The surface this nanobody covered lay where the helices of an ArnR1-like winged helix-turn-helix protein from Sulfolobaceae meet a beta strand. The strand offered an open backbone edge and aromatic side chains, and beside it ran a hydrophobic patch of leucines and isoleucines with a lysine at its rim.

Target sequence: MMYEIEMVLNAIKEGAVNPGDAVIKTGLPRYEVLALFHILEELGLIEPIYSKGSHKAFRLTKKGEEILEGLKKGYELYIFVKPNPVQS

Starting nanobody: EVQLVESGGGLVQPGGSLTLSCAASGFTFSSTAMAWYRQAPGKKRELVAGINSGGSTLYMDSVKGRFTISRDNAKNSVYLQMNSLRAEDTAVYYCARLAYWDAGIAIVSHWGQGTLVTVSS

Folding the sequences together gives this model.
Amino acid sequence: MMYEIEMVLNAIKEGAVNPGDAVIKTGLPRYEVLALFHILEELGLIEPIYSKGSHKAFRLTKKGEEILEGLKKGYELYIFVKPNPVQS
Amino acid sequence: EVQLVESGGGLVQPGGSLTLSCAASGFTFSSTAMAWYRQAPGKKRELVAGINSGGSTLYMDSVKGRFTISRDNAKNSVYLQMNSLRAEDTAVYYCARLAYWDAGIAIVSHWGQGTLVTVSS
Repeated sequence: MMYEIEMVLNAIKEGAVNPGDAVIKTGLPRYEVLALFHILEELGLIEPIYSKGSHKAFRLTKKGEEILEGLKKGYELYIFVKPNPVQS
Repeated sequence: EVQLVESGGGLVQPGGSLTLSCAASGFTFSSTAMAWYRQAPGKKRELVAGINSGGSTLYMDSVKGRFTISRDNAKNSVYLQMNSLRAEDTAVYYCARLAYWDAGIAIVSHWGQGTLVTVSS
């Protein structure tokens, strides 16, 4: 379901800068949020901010803001190209 | 208001052809990406083909080489030419207005009512 994508994008818009912040704001399971950050970055909806030290931070891209706006209007999101798989 | 009206569905034998049409109104059609989706009984609605405002197309692998999406901006219409039809193409086909179409993502803002295509021997 694409509902979780809206929740995470909205959390980032509201000030979440990493998966930990987004877990707190959304209440979603940590592994789900981690996977969504990877997917959202691969789709170009979020991008890392240049980090100093060991901390990574993210922000919405212009595309990410457009997608979130559409989702808030109740529009339906479809992903039709699979992001690159994560090797384990 | 945005309206999308599909037509051209029907019953066809395997190997046959159909052309679906979608007449659009209520928005600036020439600057809007459009798509065809389909929904078979008991399955989720899935993308079939998309076309951006500039005429560039994308097809799902299941229909590549058999289906052709096109648009006519003078007629505010999008078409789906379906050739070499198979039983698995049986579905309700929906015209979709896309609020967003880029890099593997579509946001559908409006749907038509759908037109039924049945492929049966």

All structures and mutation effects described here came from computation, with nothing measured at the bench. Residues are numbered sequentially along each chain, without an antibody numbering scheme.

Most of the starting interface belonged to the binder's CDR3 loop. Its Gly104, Ala106 and Val108 made backbone hydrogen bonds to target Phe80, Tyr78 and Glu76, like a neighboring strand in a sheet, while binder Ile105 and Ile107 lay against the hydrophobic patch. Each variant was built on and compared with the template, meaning the best design up to that point.

The first variant combined Asp102Leu and Val108Ile. Binder Asp102 formed a salt bridge with target Lys63, and the side chain of Val108 rested on target Tyr78. Predicted binding after these mutations was reduced, and the template stayed as it was. The variant could not be placed reliably on the target. Either the lost charge or the extra bulk beside the strand could have been responsible.

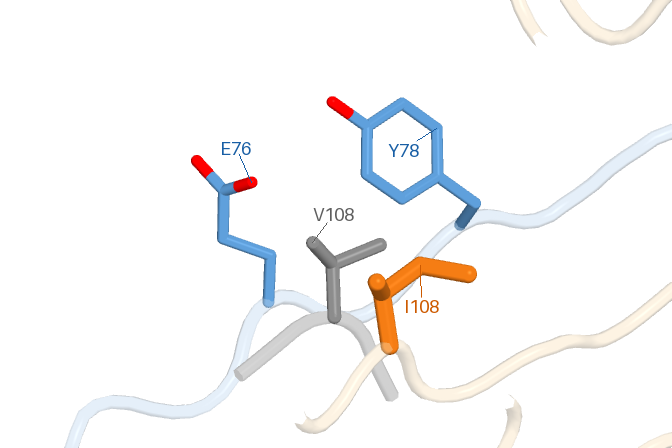
Val108Ile beside target Glu76 and Tyr78, with the old side chain in gray, the new one in orange and target residues in blue. Throughout, dashed lines are the polar contacts of just the one model drawn; the text follows the consensus of the predictions, so the two can differ.

Tyr100Asp replaced a binder ring that lay across Lys63, Glu66 and Ile67 on a target helix. The sequence containing it was predicted to bind more loosely, and gave no dependable complex. Aspartate probably covered too little of the helix, and its charge may have been repelled by target Glu66.

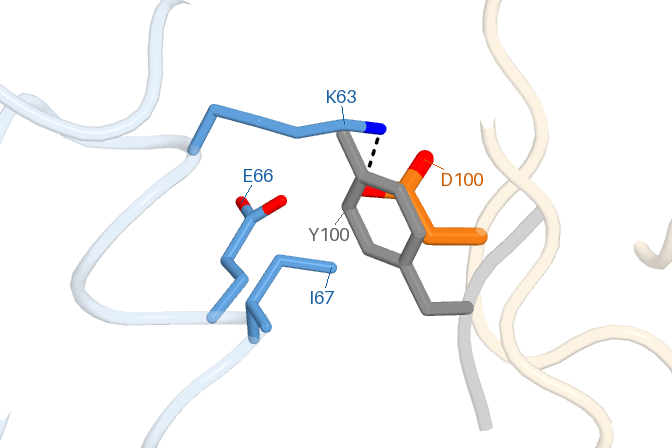
Tyr100Asp with target Lys63, Glu66 and Ile67.

Ala106Arg put a long, charged side chain where the binder's backbone paired with target Tyr78. For this variant, the modelled affinity declined. No clear binding mode emerged, but arginine may have been hard to accommodate in the middle of the paired strand.

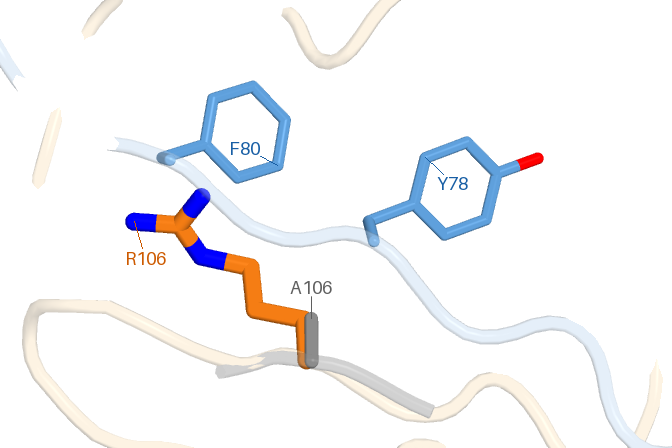
Ala106Arg with target Tyr78 and Phe80.

Gly104Glu added a side chain to a residue that had held target Phe80 through its backbone alone. The computed result was tighter binding, and this variant became the template. Glu104 kept the backbone bond and formed a salt bridge with target Lys63, joining binder Asp102 at that lysine. Next door, binder Ile105 gained contact with target Lys63, Ile67 and Ile79 while leaving Leu45, and binder Leu58 and Met60 came away from target Phe80. The new charge pair likely helped anchor the loop against the helix.

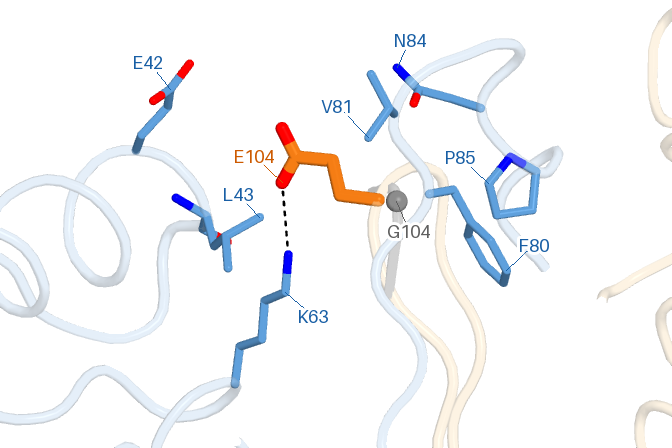
Gly104Glu among target residues including Leu43, Lys63, Phe80 and Val81.

Thr57Met altered a CDR2 residue with no lasting hold on the target. In a word, the prediction was neutral, and the mutation was not kept. Met57 found no stable partner either, as might be expected outside the interface, although binder Leu58 returned to target Phe80.

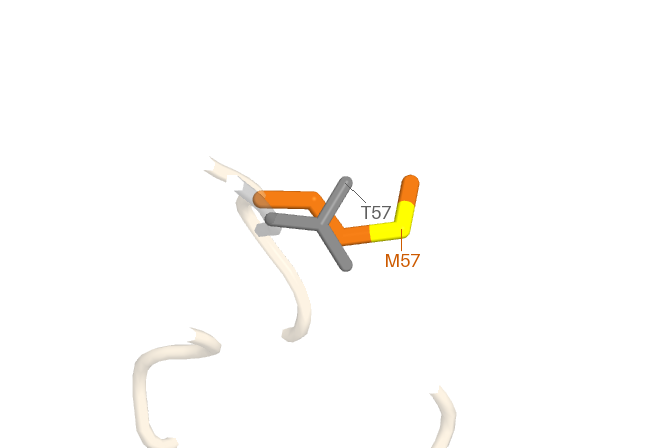
Thr57Met, with no target residue near enough to be drawn.

Trp101Thr exchanged a large ring resting on target Phe80 for a small polar group. With it installed, the nanobody was expected to be an equivalent binder, so the template was unchanged. Thr101 engaged the target's C-terminal tail, hydrogen bonding to Asn84 and the backbone of Val86 and Ser88, and lying against Val86, Gln87 and Ser88. The backbone of binder Asp102 and Ala103 also bonded to target Asn84. Pinning down a flexible tail costs entropy, which may be why these contacts brought no net gain.

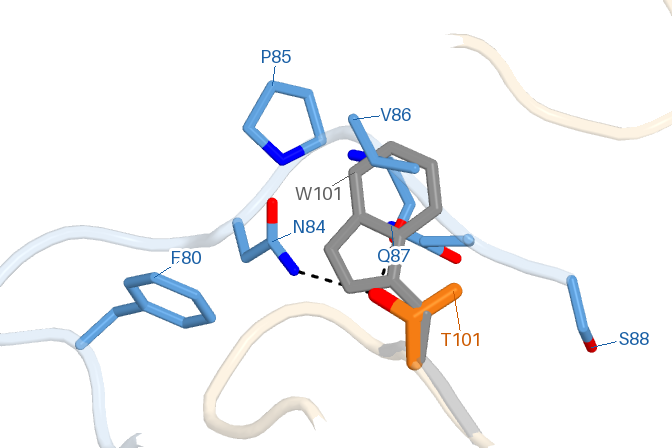
Trp101Thr with target Phe80 and the stretch from Asn84 to Ser88.

Asp102Leu was then tried alone, swapping the carboxylate paired with target Lys63 for a hydrocarbon of similar shape. Predicted binding after this mutation was sharply reduced, with no trustworthy arrangement of the complex. The aspartate's charge seemed important even with binder Glu104 available to the same lysine.

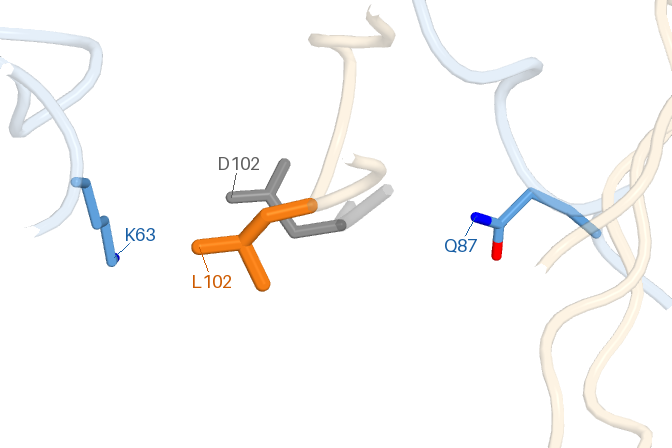
Asp102Leu with target Lys63 and Gln87.

Val108Tyr changed the residue that paired with the backbone of target Glu76 and leaned on Tyr78. In the prediction, this sequence bound far more loosely. Its position on the target was uncertain, but a ring in place of compact valine could have crowded this end of the paired strands.

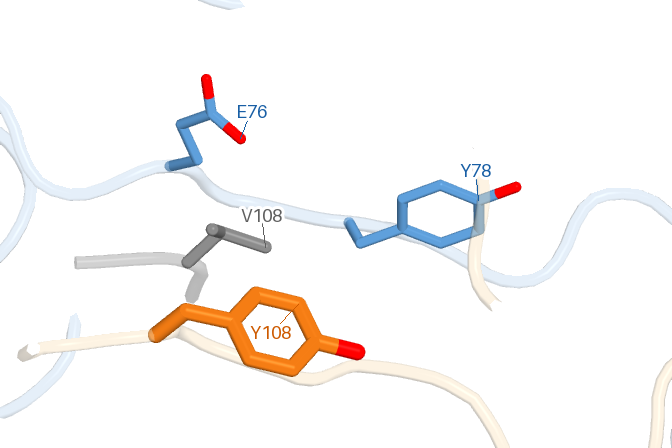
Val108Tyr with target Glu76 and Tyr78.

Leu58Phe and Tyr100Leu came together. Binder Leu58 only grazed target Pro83 and Val86, whereas Tyr100 covered target Lys63, Glu66 and Ile67. The computed affinity fell steeply, and no convincing complex was found. The two effects could not be separated, though this result and Tyr100Asp were both consistent with the helix preferring a broad aromatic face.

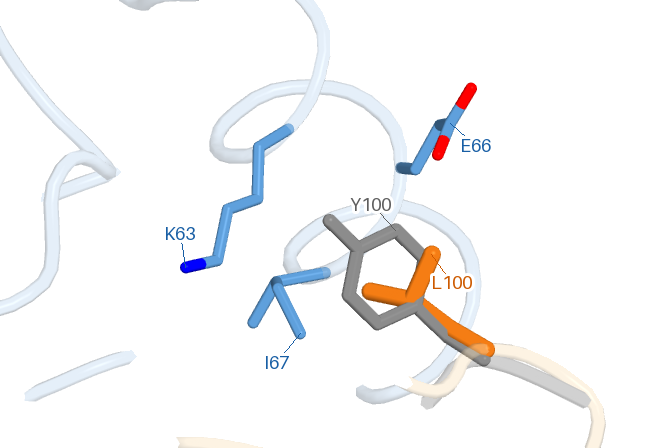
Tyr100Leu with target Lys63, Glu66 and Ile67.

Ile105Met changed a side chain nestled among target Leu43, Lys63, Ile67, Leu77 and Ile79. The calculation gave tighter binding, and the mutation joined Gly104Glu in the template. Met105 kept all those neighbors and also reached target Leu45. Meanwhile, binder Glu104 settled against target Val81, and binder Ile107 against target Leu71. Methionine is longer than isoleucine and unbranched, so it probably followed the contours of this hydrophobic pocket more closely.

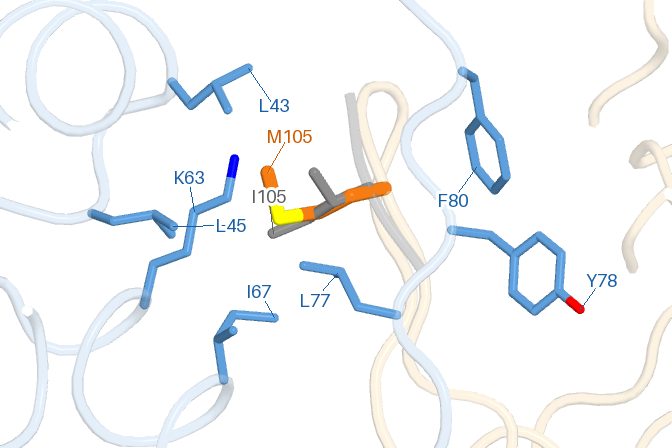
Ile105Met among target residues including Leu43, Leu45, Ile67 and Leu77.

Glu104Met and Ile107Lys removed one charge and introduced another. Glu104 had engaged target Lys63, Phe80 and Val81, while Ile107 sat among target Ile67, Leu71, Tyr75 and Leu77. Put briefly, the prediction was much worse. There was no reliable structure from which to read new contacts. Losing the salt bridge and pushing a lysine into an oily patch were both plausible costs, and the pair left their shares unknown.

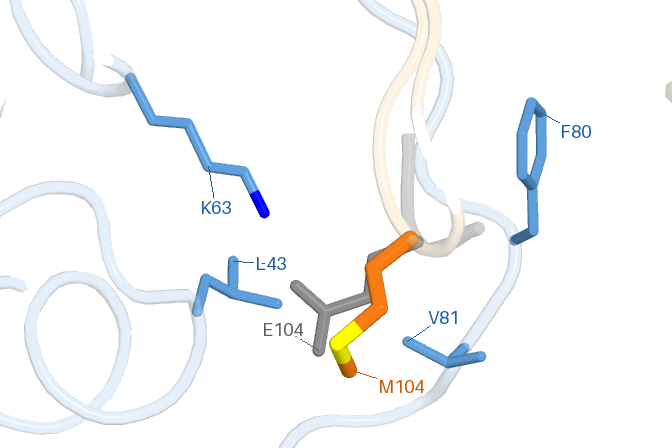
Glu104Met laid onto the earlier design's pose, with target Leu43, Lys63, Phe80 and Val81.

Asp102Glu kept the charge that paired with target Lys63 but moved it one carbon farther out. With this in place, the nanobody was modelled as a far inferior binder. Glu102 only brushed the lysine. Binder Glu104 also lost its salt bridge and its contact with target Val81, leaning instead on target Phe80, which binder Trp101 no longer touched. Together with Asp102Leu, this suggested that the site needed aspartate's short reach as well as its charge.

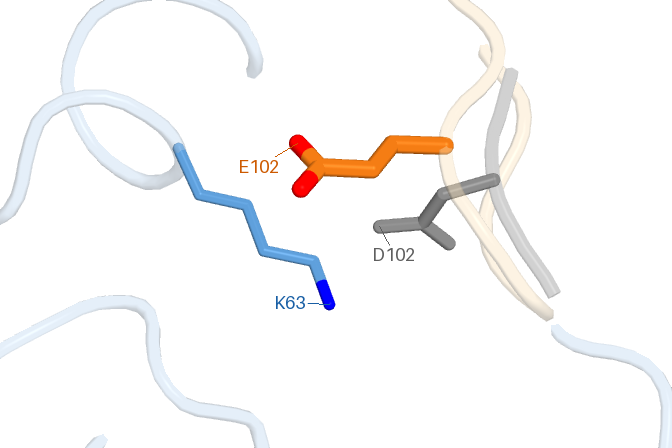
Asp102Glu with target Lys63.

Glu104Trp put a bulky ring in place of the acid that paired with target Lys63, bonded to the Phe80 backbone and touched Val81. Binding after the mutation was predicted to be greatly reduced. Trp104 preserved the backbone bond and lay against target Leu43 and Pro83, but the salt bridge was gone. Hydrophobic contact was apparently a poor substitute for a polar partner to the lysine.

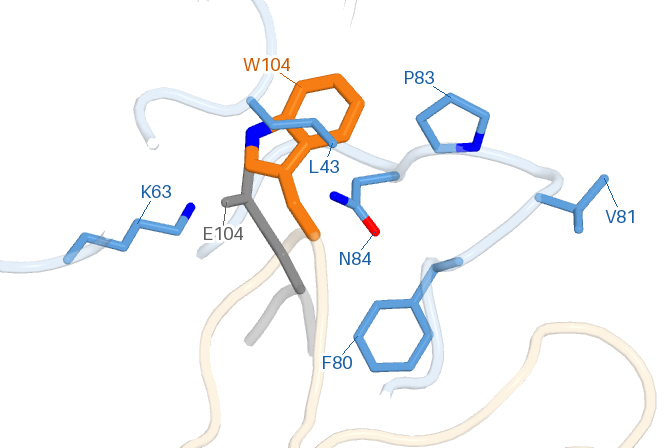
Glu104Trp among target residues including Leu43, Lys63, Phe80 and Pro83.

Val108Phe returned to the valine that bonded to target Glu76 and touched Tyr78. The resulting sequence was expected to bind much more loosely. Phe108 retained those interactions, but binder Trp111 lost its hydrogen bond to target Glu76, and binder Glu104 slipped off target Val81. Since tyrosine had also fared badly, as had isoleucine within a pair, the likely trouble was extra bulk disturbing the surrounding fit.

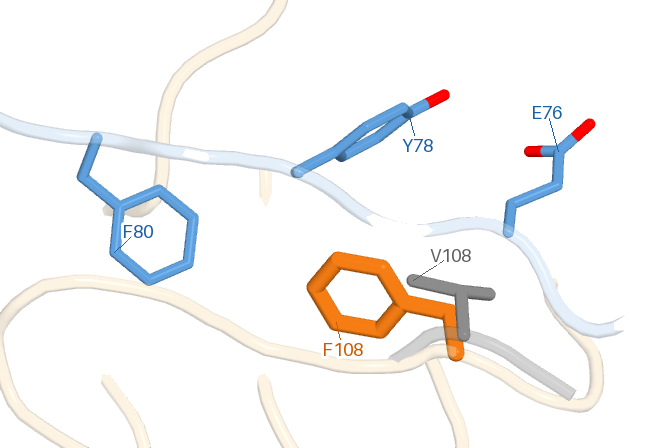
Val108Phe with target Glu76, Tyr78 and Phe80.

Trp101Met and Ile107Leu were made together. Binder Trp101 rested on target Phe80, and Ile107 on target Ile67, Leu71, Tyr75 and Leu77. For this variant the predicted affinity improved, and both mutations entered the template. Met101 made no consistent contact, Leu107 kept its predecessor's partners except target Leu71, and binder Glu104 left target Val81. These contacts did not explain the gain, and neither mutation could be credited alone.

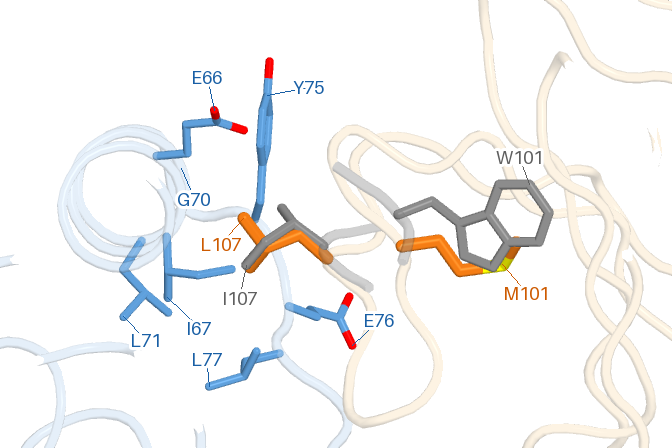
Ile107Leu and Trp101Met, with target residues including Ile67, Leu71, Tyr75 and Leu77.

Glu104Thr shortened and neutralized the residue that held target Lys63 by a salt bridge and Phe80 by its backbone. Computed binding was essentially unaltered, and the template kept its glutamate. Thr104 maintained the backbone bond and made a hydrogen bond to the lysine. Set beside glycine and tryptophan, this implied that a polar link to target Lys63 mattered more here than a full charge.

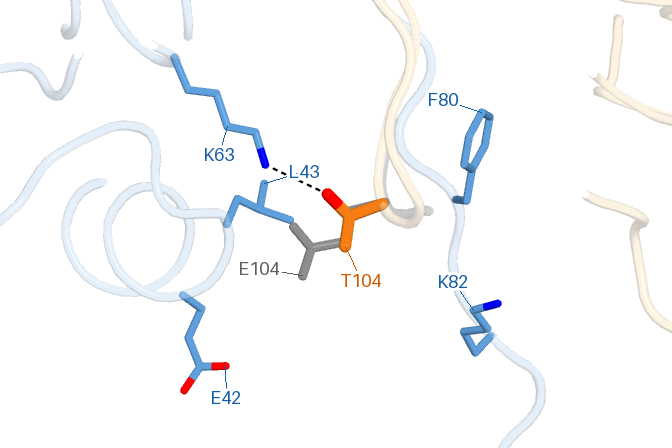
Glu104Thr among target residues including Leu43, Lys63 and Phe80.

Leu107Phe enlarged the side chain lying against target Ile67, Tyr75 and Leu77. In short, the predicted result was far worse. Phe107 spread onto target Gly70, Leu71 and Glu76 as well, but binder Tyr100 lost target Glu66 and Ile67, and binder Glu104 lost its salt bridge. The ring seemed to win local contact by levering other parts of the loop off the helix.

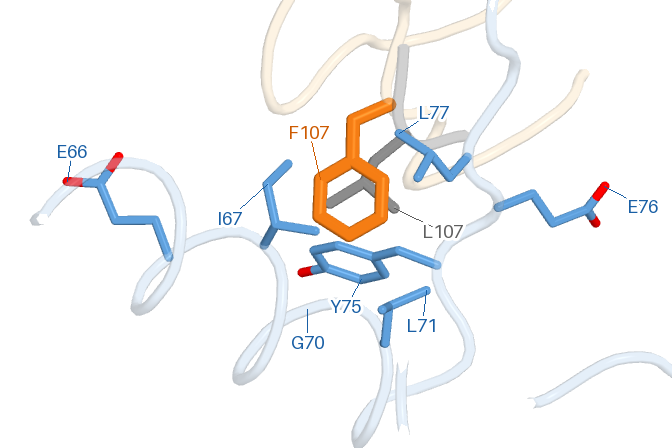
Leu107Phe among target residues including Ile67, Gly70, Leu71, Tyr75 and Leu77.

The best design overall carried Trp101Met, Gly104Glu, Ile105Met and Ile107Leu. It was predicted to bind far better than the starting nanobody, and its interface was modelled with confidence.

Final nanobody: EVQLVESGGGLVQPGGSLTLSCAASGFTFSSTAMAWYRQAPGKKRELVAGINSGGSTLYMDSVKGRFTISRDNAKNSVYLQMNSLRAEDTAVYYCARLAYMDAEMALVSHWGQGTLVTVSS

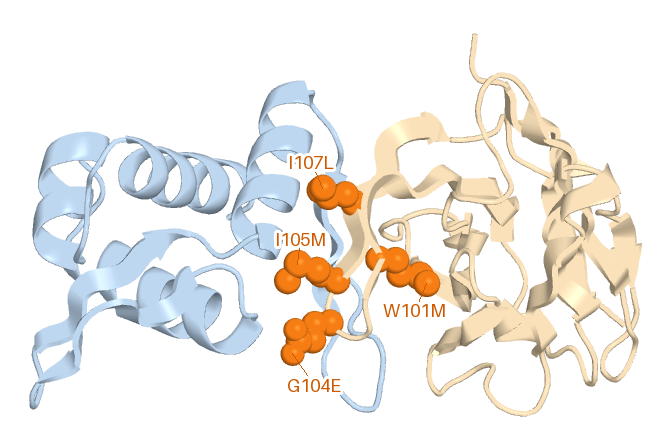
The final complex, with the target in pale blue, the binder in pale orange and the side chains that differ from the start as orange spheres.

Against this target, the predictions favored a CDR3 that paired with the exposed strand through the backbone of positions 104, 106 and 108, supported by framework Tyr37, Leu47 and Trp111 around target Tyr78 and Phe80. Compact side chains suited binder positions 106 and 108, where alanine and valine were preferred. The hydrophobic patch was best served by nonaromatic, oily residues, with methionine at 105 and leucine or isoleucine at 107. Around target Lys63, the favored binder residues were tyrosine at 100, aspartate specifically at 102, and a polar partner such as glutamate or threonine at 104. Binder positions 57 and 101 were more forgiving.

The changes to avoid, by the same predictions, were aromatic rings at 104, 107 or 108, arginine at 106, loss of the ring at 100, a longer or hydrophobic replacement for Asp102, and possibly a charge at 107. Extra contact at one position was not expected to pay if it loosened the binder's hold around target Lys63.